A lysine stands out from one strand of the target, a long, positively charged side chain among hydrophobic neighbours. The target is a DUF5348 domain-containing protein from Chloroflexota, possibly just one domain of it, and the binder is a nanobody.

Target sequence: MRIIVDSNLEGSFHGFDGGRVFKFTTGQIWEQAEYKYHYHYAYRPAAQIIEDQGSFYLQVSGMNDRVKVKKVR

Starting nanobody: QVQLQESGGGLVQAGGSLRLSCAASGSISRIIDTGWYRQAPGKQRELLASILLGDTTTYADSVKDRFTISRDNAKNTVYLQINSLKPEDTAVYYCNSLILSRGGRYGEYWGQGTQVTVSS

Folding the sequences together gives this model.
């Protein structure tokens, strides 16, 4: 398990749903790759992309869970 | 096939304004992110503004008080309003979009550019 990105998301973050896109201040864009609903509001939150056994996950500061994602940019 | 086309450039006097358009056409499912860039002769291309699906916007510090990015989803068009123009804004302006095509593939596309020339 390793951290691939450790930065902030751009703009307002409203948690997980289906098919959400997340842009980091580095310019990378990741898309939610599984359905998972969890509302959470934060402005430009700290967040990480974690590689774990060949899959990638978004973890956002202030949330206790993570969501599978795929890189799209 | 997806294409981007910029328009709205031209010659304008200092202090003036232009609205640039970036129109996307082709087999489009979603436009994920669009950025406006510019490049002056002999300089590196610079990102000015971007708009993400869900309407998150970002701006370079150098232009945040004068430029506004927006979009019209019905027309698949992203706009850059450029106000209080200075001779230093003279450049070719480009749009770049990350687009999910109807075939399910993501692609990055650039327009051909539109020239903005600001006279003193």

All structures here are computed, and every verdict on binding comes from those models rather than from measurement. Numbering is sequential along each chain, not by an antibody scheme. Each variant changes the binder and is compared with the parent sequence, the best design so far.

## Positions 53 and 56

If Leu53Asn and Thr56Asp were the only differences from the parent sequence, would binding remain the same?

Prediction: No, it would decrease. In the binder's CDR2 loop, Leu53 grazes target Val21 and Thr56 rests against target Glu10. The variant has no reliable pose, so its contacts cannot be read.

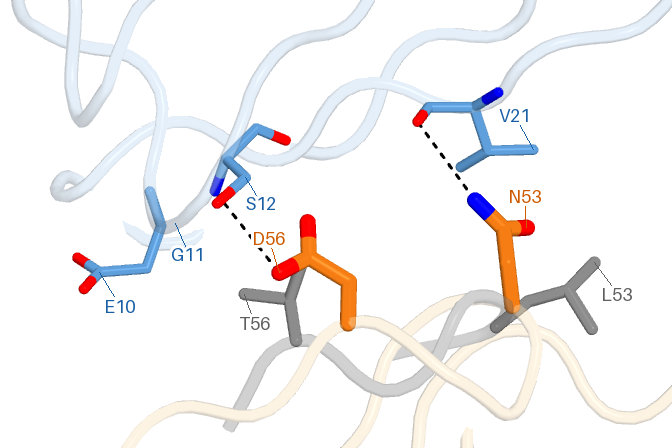
Leu53Asn and Thr56Asp near target Glu10, Gly11, Ser12 and Val21, with old side chains gray, new ones orange and target residues blue. Here and below, any dashes link polar atoms that lie close in one sampled model; a bond that most other predictions lack is treated as absent in the text.

## Position 29

How is binding affected by Ser29Tyr?

Prediction: Negatively. Binder Ser29, in CDR1, has no steady contact to lose, yet tyrosine leaves the pose uncertain. The contacts offer no explanation.

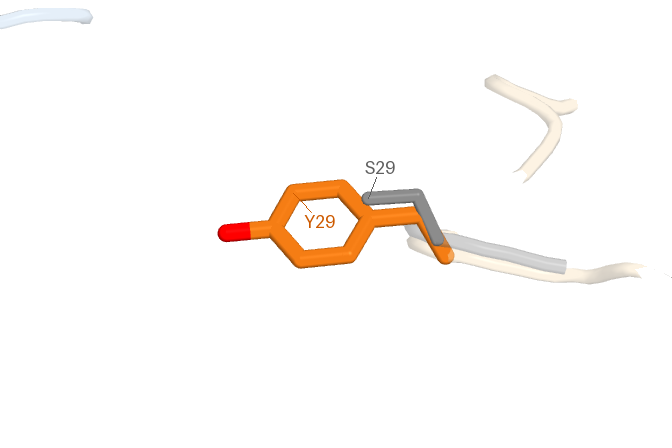
Ser29Tyr, with no target residue close enough to draw.

## Positions 33 and 53

Do Asp33Glu and Leu53Asn make this nanobody a weaker binder?

Prediction: Yes, weaker. Binder Asp33, in CDR1, forms salt bridges with target Lys23 and Arg73 and packs against Ile29. Glutamate keeps the charge, but with Asn53 alongside, no dependable pose emerges.

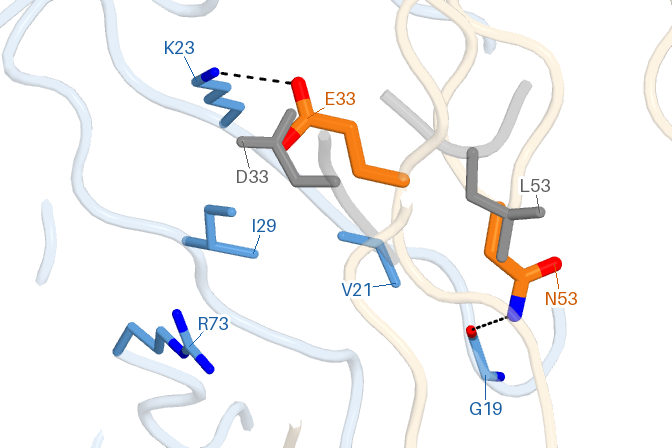
Asp33Glu and Leu53Asn near target Val21, Lys23, Ile29 and Arg73.

## Positions 33 and 56

Do Asp33Glu and Thr56Asp strengthen the binder's hold?

Prediction: No, binding gets weaker. The model cannot place this variant either. Both changes alter residues that touch the target, so we cannot blame just one.

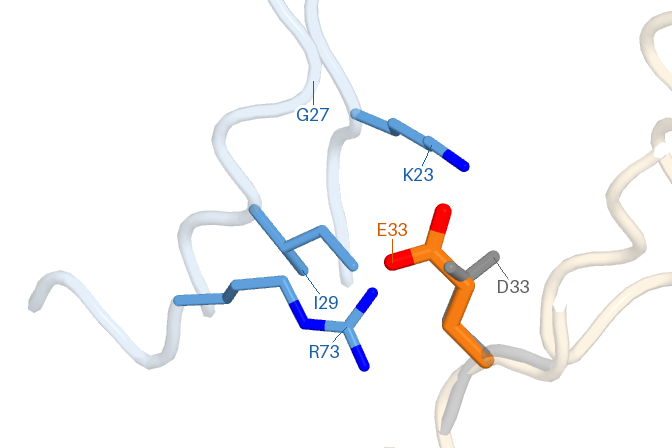
Asp33Glu, laid onto the parent's pose, near target Lys23, Ile29 and Arg73.

## Positions 58 and 108

Can you tell me whether Thr58Ser and Glu108Asp affect binding?

Prediction: They don't appear to. Serine lacks threonine's methyl group, and binder position 58 loses its packing on target Glu10. In CDR3, Asp108 forms a salt bridge with target Arg73, which Glu108 only brushes. Gain and loss may cancel, and the parent stays.

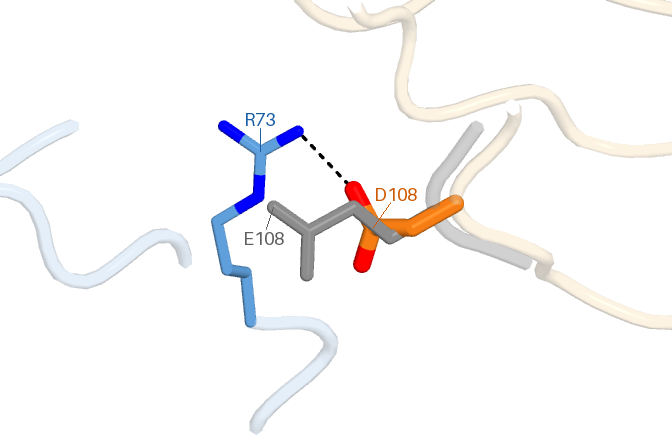
Glu108Asp beside target Arg73.

## Positions 33 and 98

With Asp33Arg and Leu98Phe as the only differences, would binding remain the same?

Prediction: No, it would decrease sharply, with no credible pose. Arginine replaces an acid facing target Lys23 and Arg73, so repulsion is plausible. Phenylalanine may also crowd the spot where CDR3's Leu98 lies against target Val72 and Arg73.

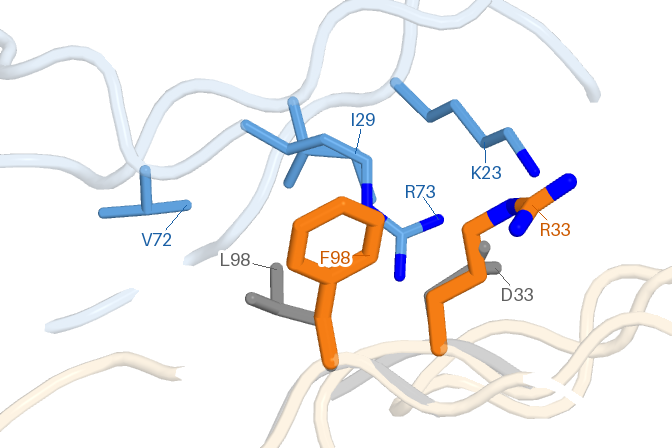
Asp33Arg and Leu98Phe, laid onto the parent's pose, near target Lys23, Ile29, Val72 and Arg73.

## Positions 32, 33 and 56

How is binding affected by Ile32Trp, Asp33Phe and Thr56Ile?

Prediction: Very negatively, and the pose is unresolved. Phenylalanine cannot replace Asp33's salt bridges, tryptophan adds bulk where Ile32 skims target Val21 and Ile29, and isoleucine removes a hydroxyl near target Glu10. Any of these could contribute.

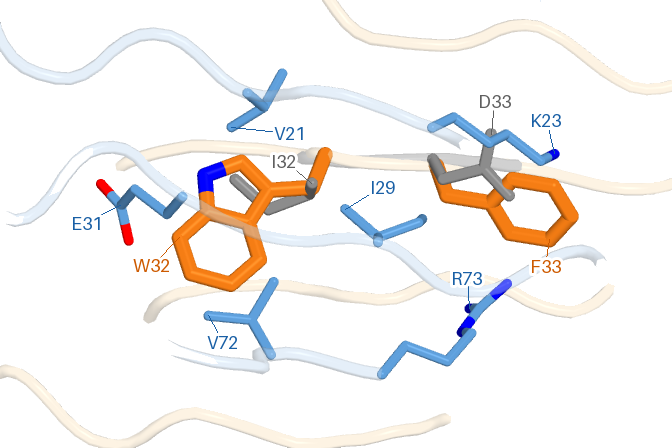
Asp33Phe and Ile32Trp, laid onto the parent's pose, near target Val21, Lys23, Ile29 and Arg73.

## Positions 33 and 108

Do Asp33Glu and Glu108Asp make this a weaker binder?

Prediction: No, a stronger one. Binder Glu33 keeps the salt bridges to target Lys23 and Arg73, and its longer chain packs on Lys23 as well as Ile29. Binder Asp108 also pairs with Arg73. This apparently outweighs losses in CDR2, where Ser50 gives up a hydrogen bond to target Lys23, and Thr56 and Thr58 loosen from Glu10. Neither change is tested alone, and both enter the parent sequence.

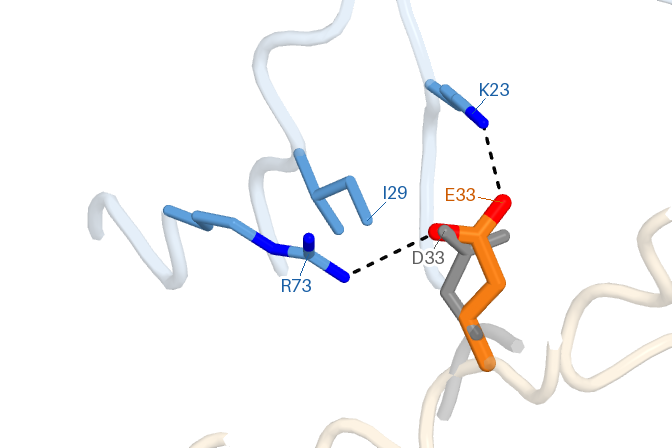
Asp33Glu beside target Lys23, Ile29 and Arg73.

## Positions 56 and 58

Do Thr56Asp and Thr58Ser strengthen the hold on the target?

Prediction: No, binding gets weaker. Both threonines lightly touch the target loop around Glu10. Binder Asp56 now packs on target Gly11, and Arg30 on Gly19, but Ser58 loses contact. The new acid finds no hydrogen-bonding partner, which may be costly.

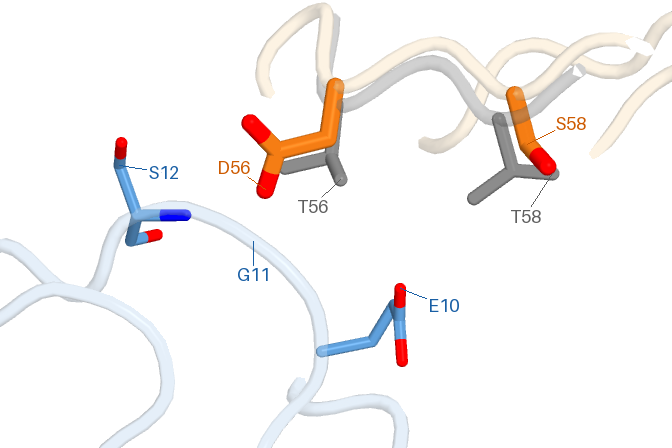
Thr56Asp and Thr58Ser beside target Glu10, Gly11 and Ser12.

## Positions 53 and 58

Can you say whether Leu53Asn and Thr58Ser affect binding?

Prediction: They seem to: binding weakens. In this parent, Leu53 packs on target Val21, while Thr58 just reaches Glu10. Giving up that hydrophobic contact may matter, but the variant's pose is too uncertain to tell.

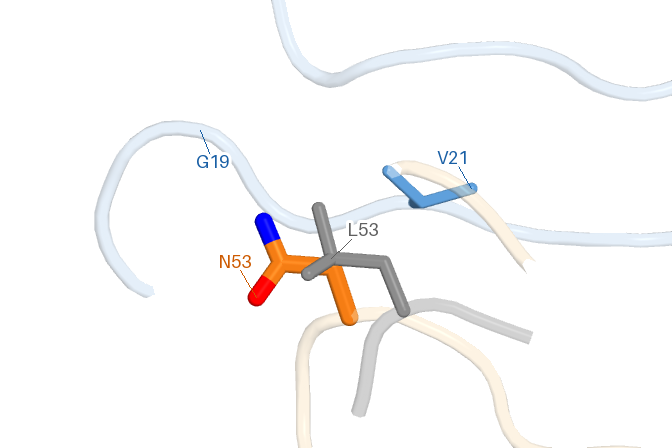
Leu53Asn near target Gly19 and Val21.

## Position 56

If Thr56Asp were the only difference, would binding remain the same?

Prediction: No, it would decrease. Binder Thr56 skims target Glu10, Gly11 and Ser12, whereas aspartate skims only Ser12. In this pose, it seems to bring a charge near an acidic residue with nothing in return.

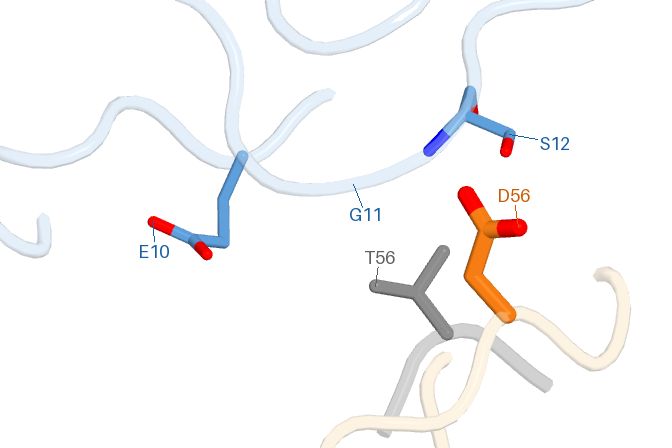
Thr56Asp near target Glu10, Gly11 and Ser12.

## Positions 53, 56 and 58

How is binding affected by Leu53Asn, Thr56Asp and Thr58Ser together?

Prediction: Positively, by a large margin. The pose shifts, and CDR2's mostly light touches become close contacts. Binder Asn53 still packs on target Val21, but adds a backbone-to-backbone hydrogen bond with it and a bond to the Gly19 backbone. Binder Asp56 packs on target Ser12 and Phe13 and hydrogen-bonds to His14, including its backbone. Binder Ser58 hydrogen-bonds to target Glu10.

Unchanged binder residues join in: Thr57 pairs backbones with target Ser12, and Leu52 packs on Phe22. In exchange, Glu33 loses target Arg73, Leu98 loses Val72, and Arg30 loses a backbone bond to Gly19 while nearing the like-charged Lys70.

These changes fare worse in the smaller combinations tried on this parent, so the gain probably depends on the new pose, where the polar groups find partners. All three are carried forward.

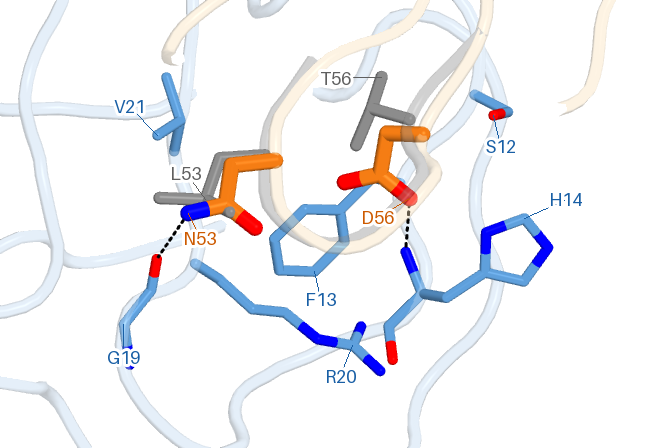
Thr56Asp and Leu53Asn, with the old binder laid onto the new pose, near target Ser12, Phe13, His14, Gly19 and Val21.

## Positions 30, 32 and 54

Do Arg30Val, Ile32Tyr and Gly54Arg make this a weaker binder?

Prediction: Yes, much weaker. Binder Val30 loses arginine's salt bridge to target Glu31, and Tyr32 packs on Val72 where isoleucine packs on Val21. Binder Arg54 gains a salt bridge to target Asp17 and a bond to the Gly18 backbone, but presses on the positive Arg20, which now pairs with binder Asp56. Binder Asn53 still bonds to target Val21, though no longer backbone to backbone. The new contacts apparently cannot repay the losses.

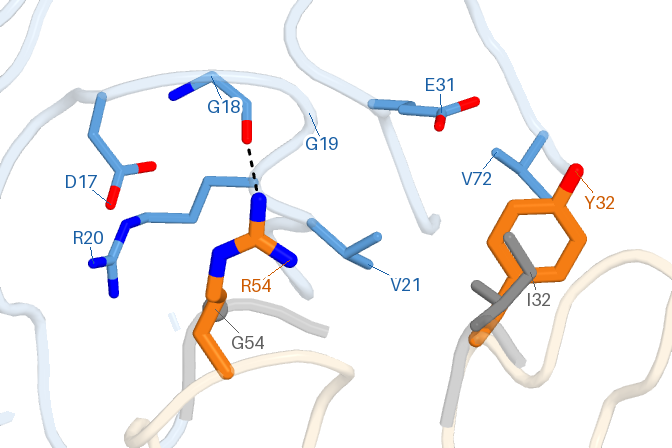
Ile32Tyr and Gly54Arg near target Asp17, Gly18, Arg20, Val21 and Val72.

## Position 106

Does Tyr106Asp strengthen the binder's hold?

Prediction: Yes, it strengthens binding. Tyr106, in CDR3, packs on target Val72, while aspartate makes no lasting contact and binder Ile32 takes up packing there. Removing the ring may let Ile32 settle in, though the contacts explain the gain only partly. The change joins the parent sequence.

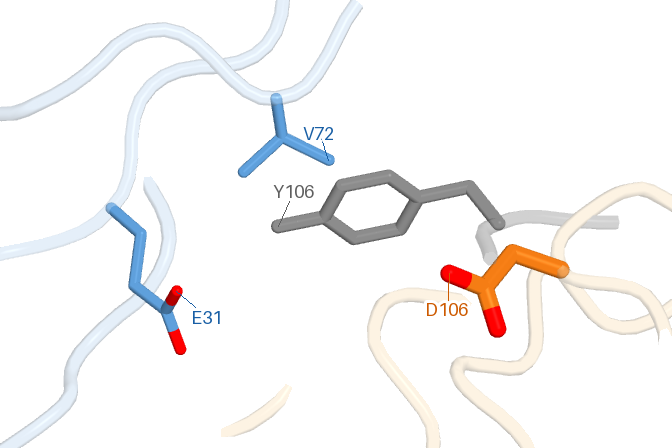
Tyr106Asp near target Glu31 and Val72.

## Positions 53, 56 and 98

Can you tell me whether Asn53Ala, Asp56Phe and Leu98Trp affect binding?

Prediction: They seem to: binding weakens greatly, leaving no trustworthy pose. Alanine offers less to pack on target Val21, phenylalanine cannot supply aspartate's side-chain hydrogen bonding at His14, and tryptophan may crowd Arg73. We cannot separate these effects.

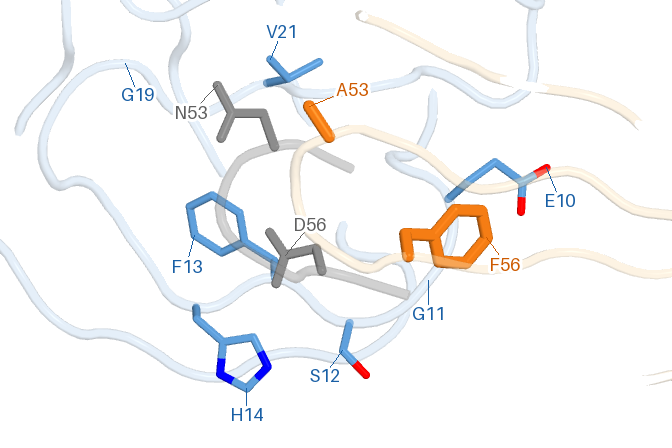
Asp56Phe and Asn53Ala near target Ser12, Phe13, His14 and Val21.

## Position 98

If Leu98Pro were the only difference, would binding remain the same?

Prediction: No, it would fall steeply. Binder Leu98 packs on target Arg73, and with proline the model finds no convincing placement. Proline shortens the side chain and constrains the backbone, so it may distort CDR3.

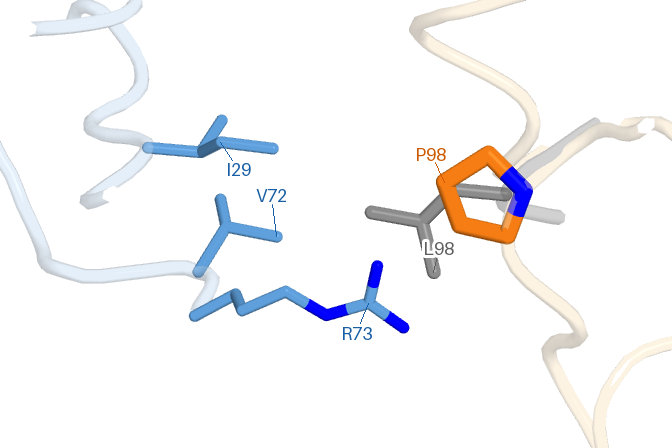
Leu98Pro, laid onto the parent's pose, near target Ile29, Val72 and Arg73.

## Positions 57, 98 and 108

How is binding affected by Thr57Val, Leu98Phe and Asp108Trp?

Prediction: Very negatively, with no settled pose. Tryptophan removes the acid paired with target Arg73, and phenylalanine adds bulk beside it. Valine could keep Thr57's backbone pairing with target Ser12 but lacks its hydroxyl. No single cause is isolated.

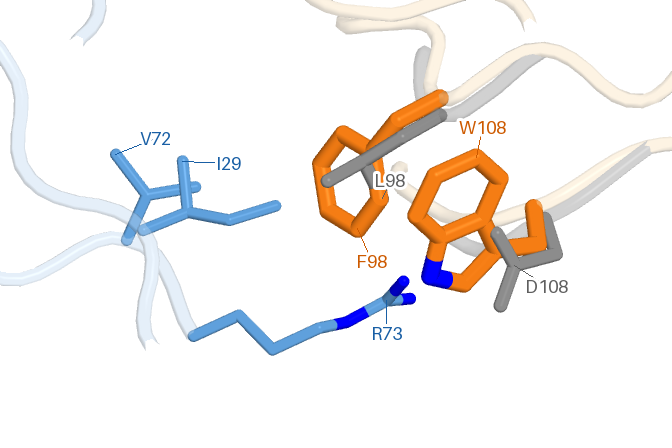
Leu98Phe and Asp108Trp, laid onto the parent's pose, near target Ile29, Val72 and Arg73.

## What the target wants

The best design carries Asp33Glu, Leu53Asn, Thr56Asp, Thr58Ser, Tyr106Asp and Glu108Asp. It has a confidently modelled interface and is predicted to bind far better than the start.

Final nanobody: QVQLQESGGGLVQAGGSLRLSCAASGSISRIIETGWYRQAPGKQRELLASILNGDDTSYADSVKDRFTISRDNAKNTVYLQINSLKPEDTAVYYCNSLILSRGGRDGDYWGQGTQVTVSS

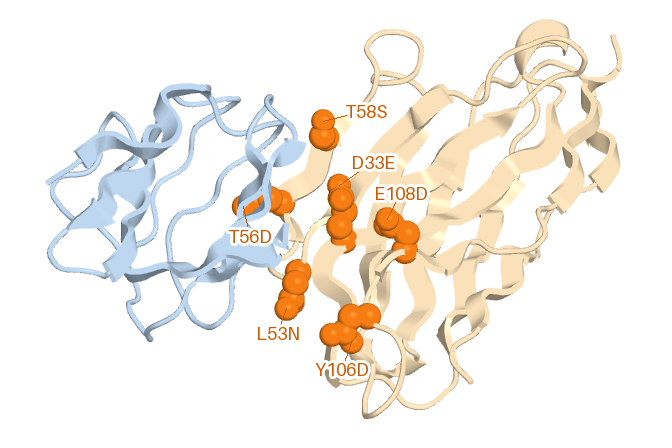
The final complex, target pale blue and binder pale orange, with side chains that differ from the start as orange spheres.

The predictions favor complementary charges: binder Glu33 against target Lys23, Asp108 against Arg73, and Arg30 against Glu31. In CDR2 they favor small polar residues introduced together, with Asn53 at target Val21, Asp56 at His14 and Ser58 at Glu10, while Thr57 pairs backbones with Ser12.

For packing, the models favor medium-sized aliphatic side chains: binder Ile32 on target Val21 and Val72, Leu52 along Val21 to Lys23, and Leu98 on Arg73. At binder position 106, they prefer aspartate to tyrosine.

They disfavor proline at binder position 98, tyrosine at 29, and the polar CDR2 changes made piecemeal. Variants that remove the acid at 33 or 108, or put aromatic rings at 32, 56 or 98, are also predicted to bind much worse, although those changes always come in company and none can be blamed alone.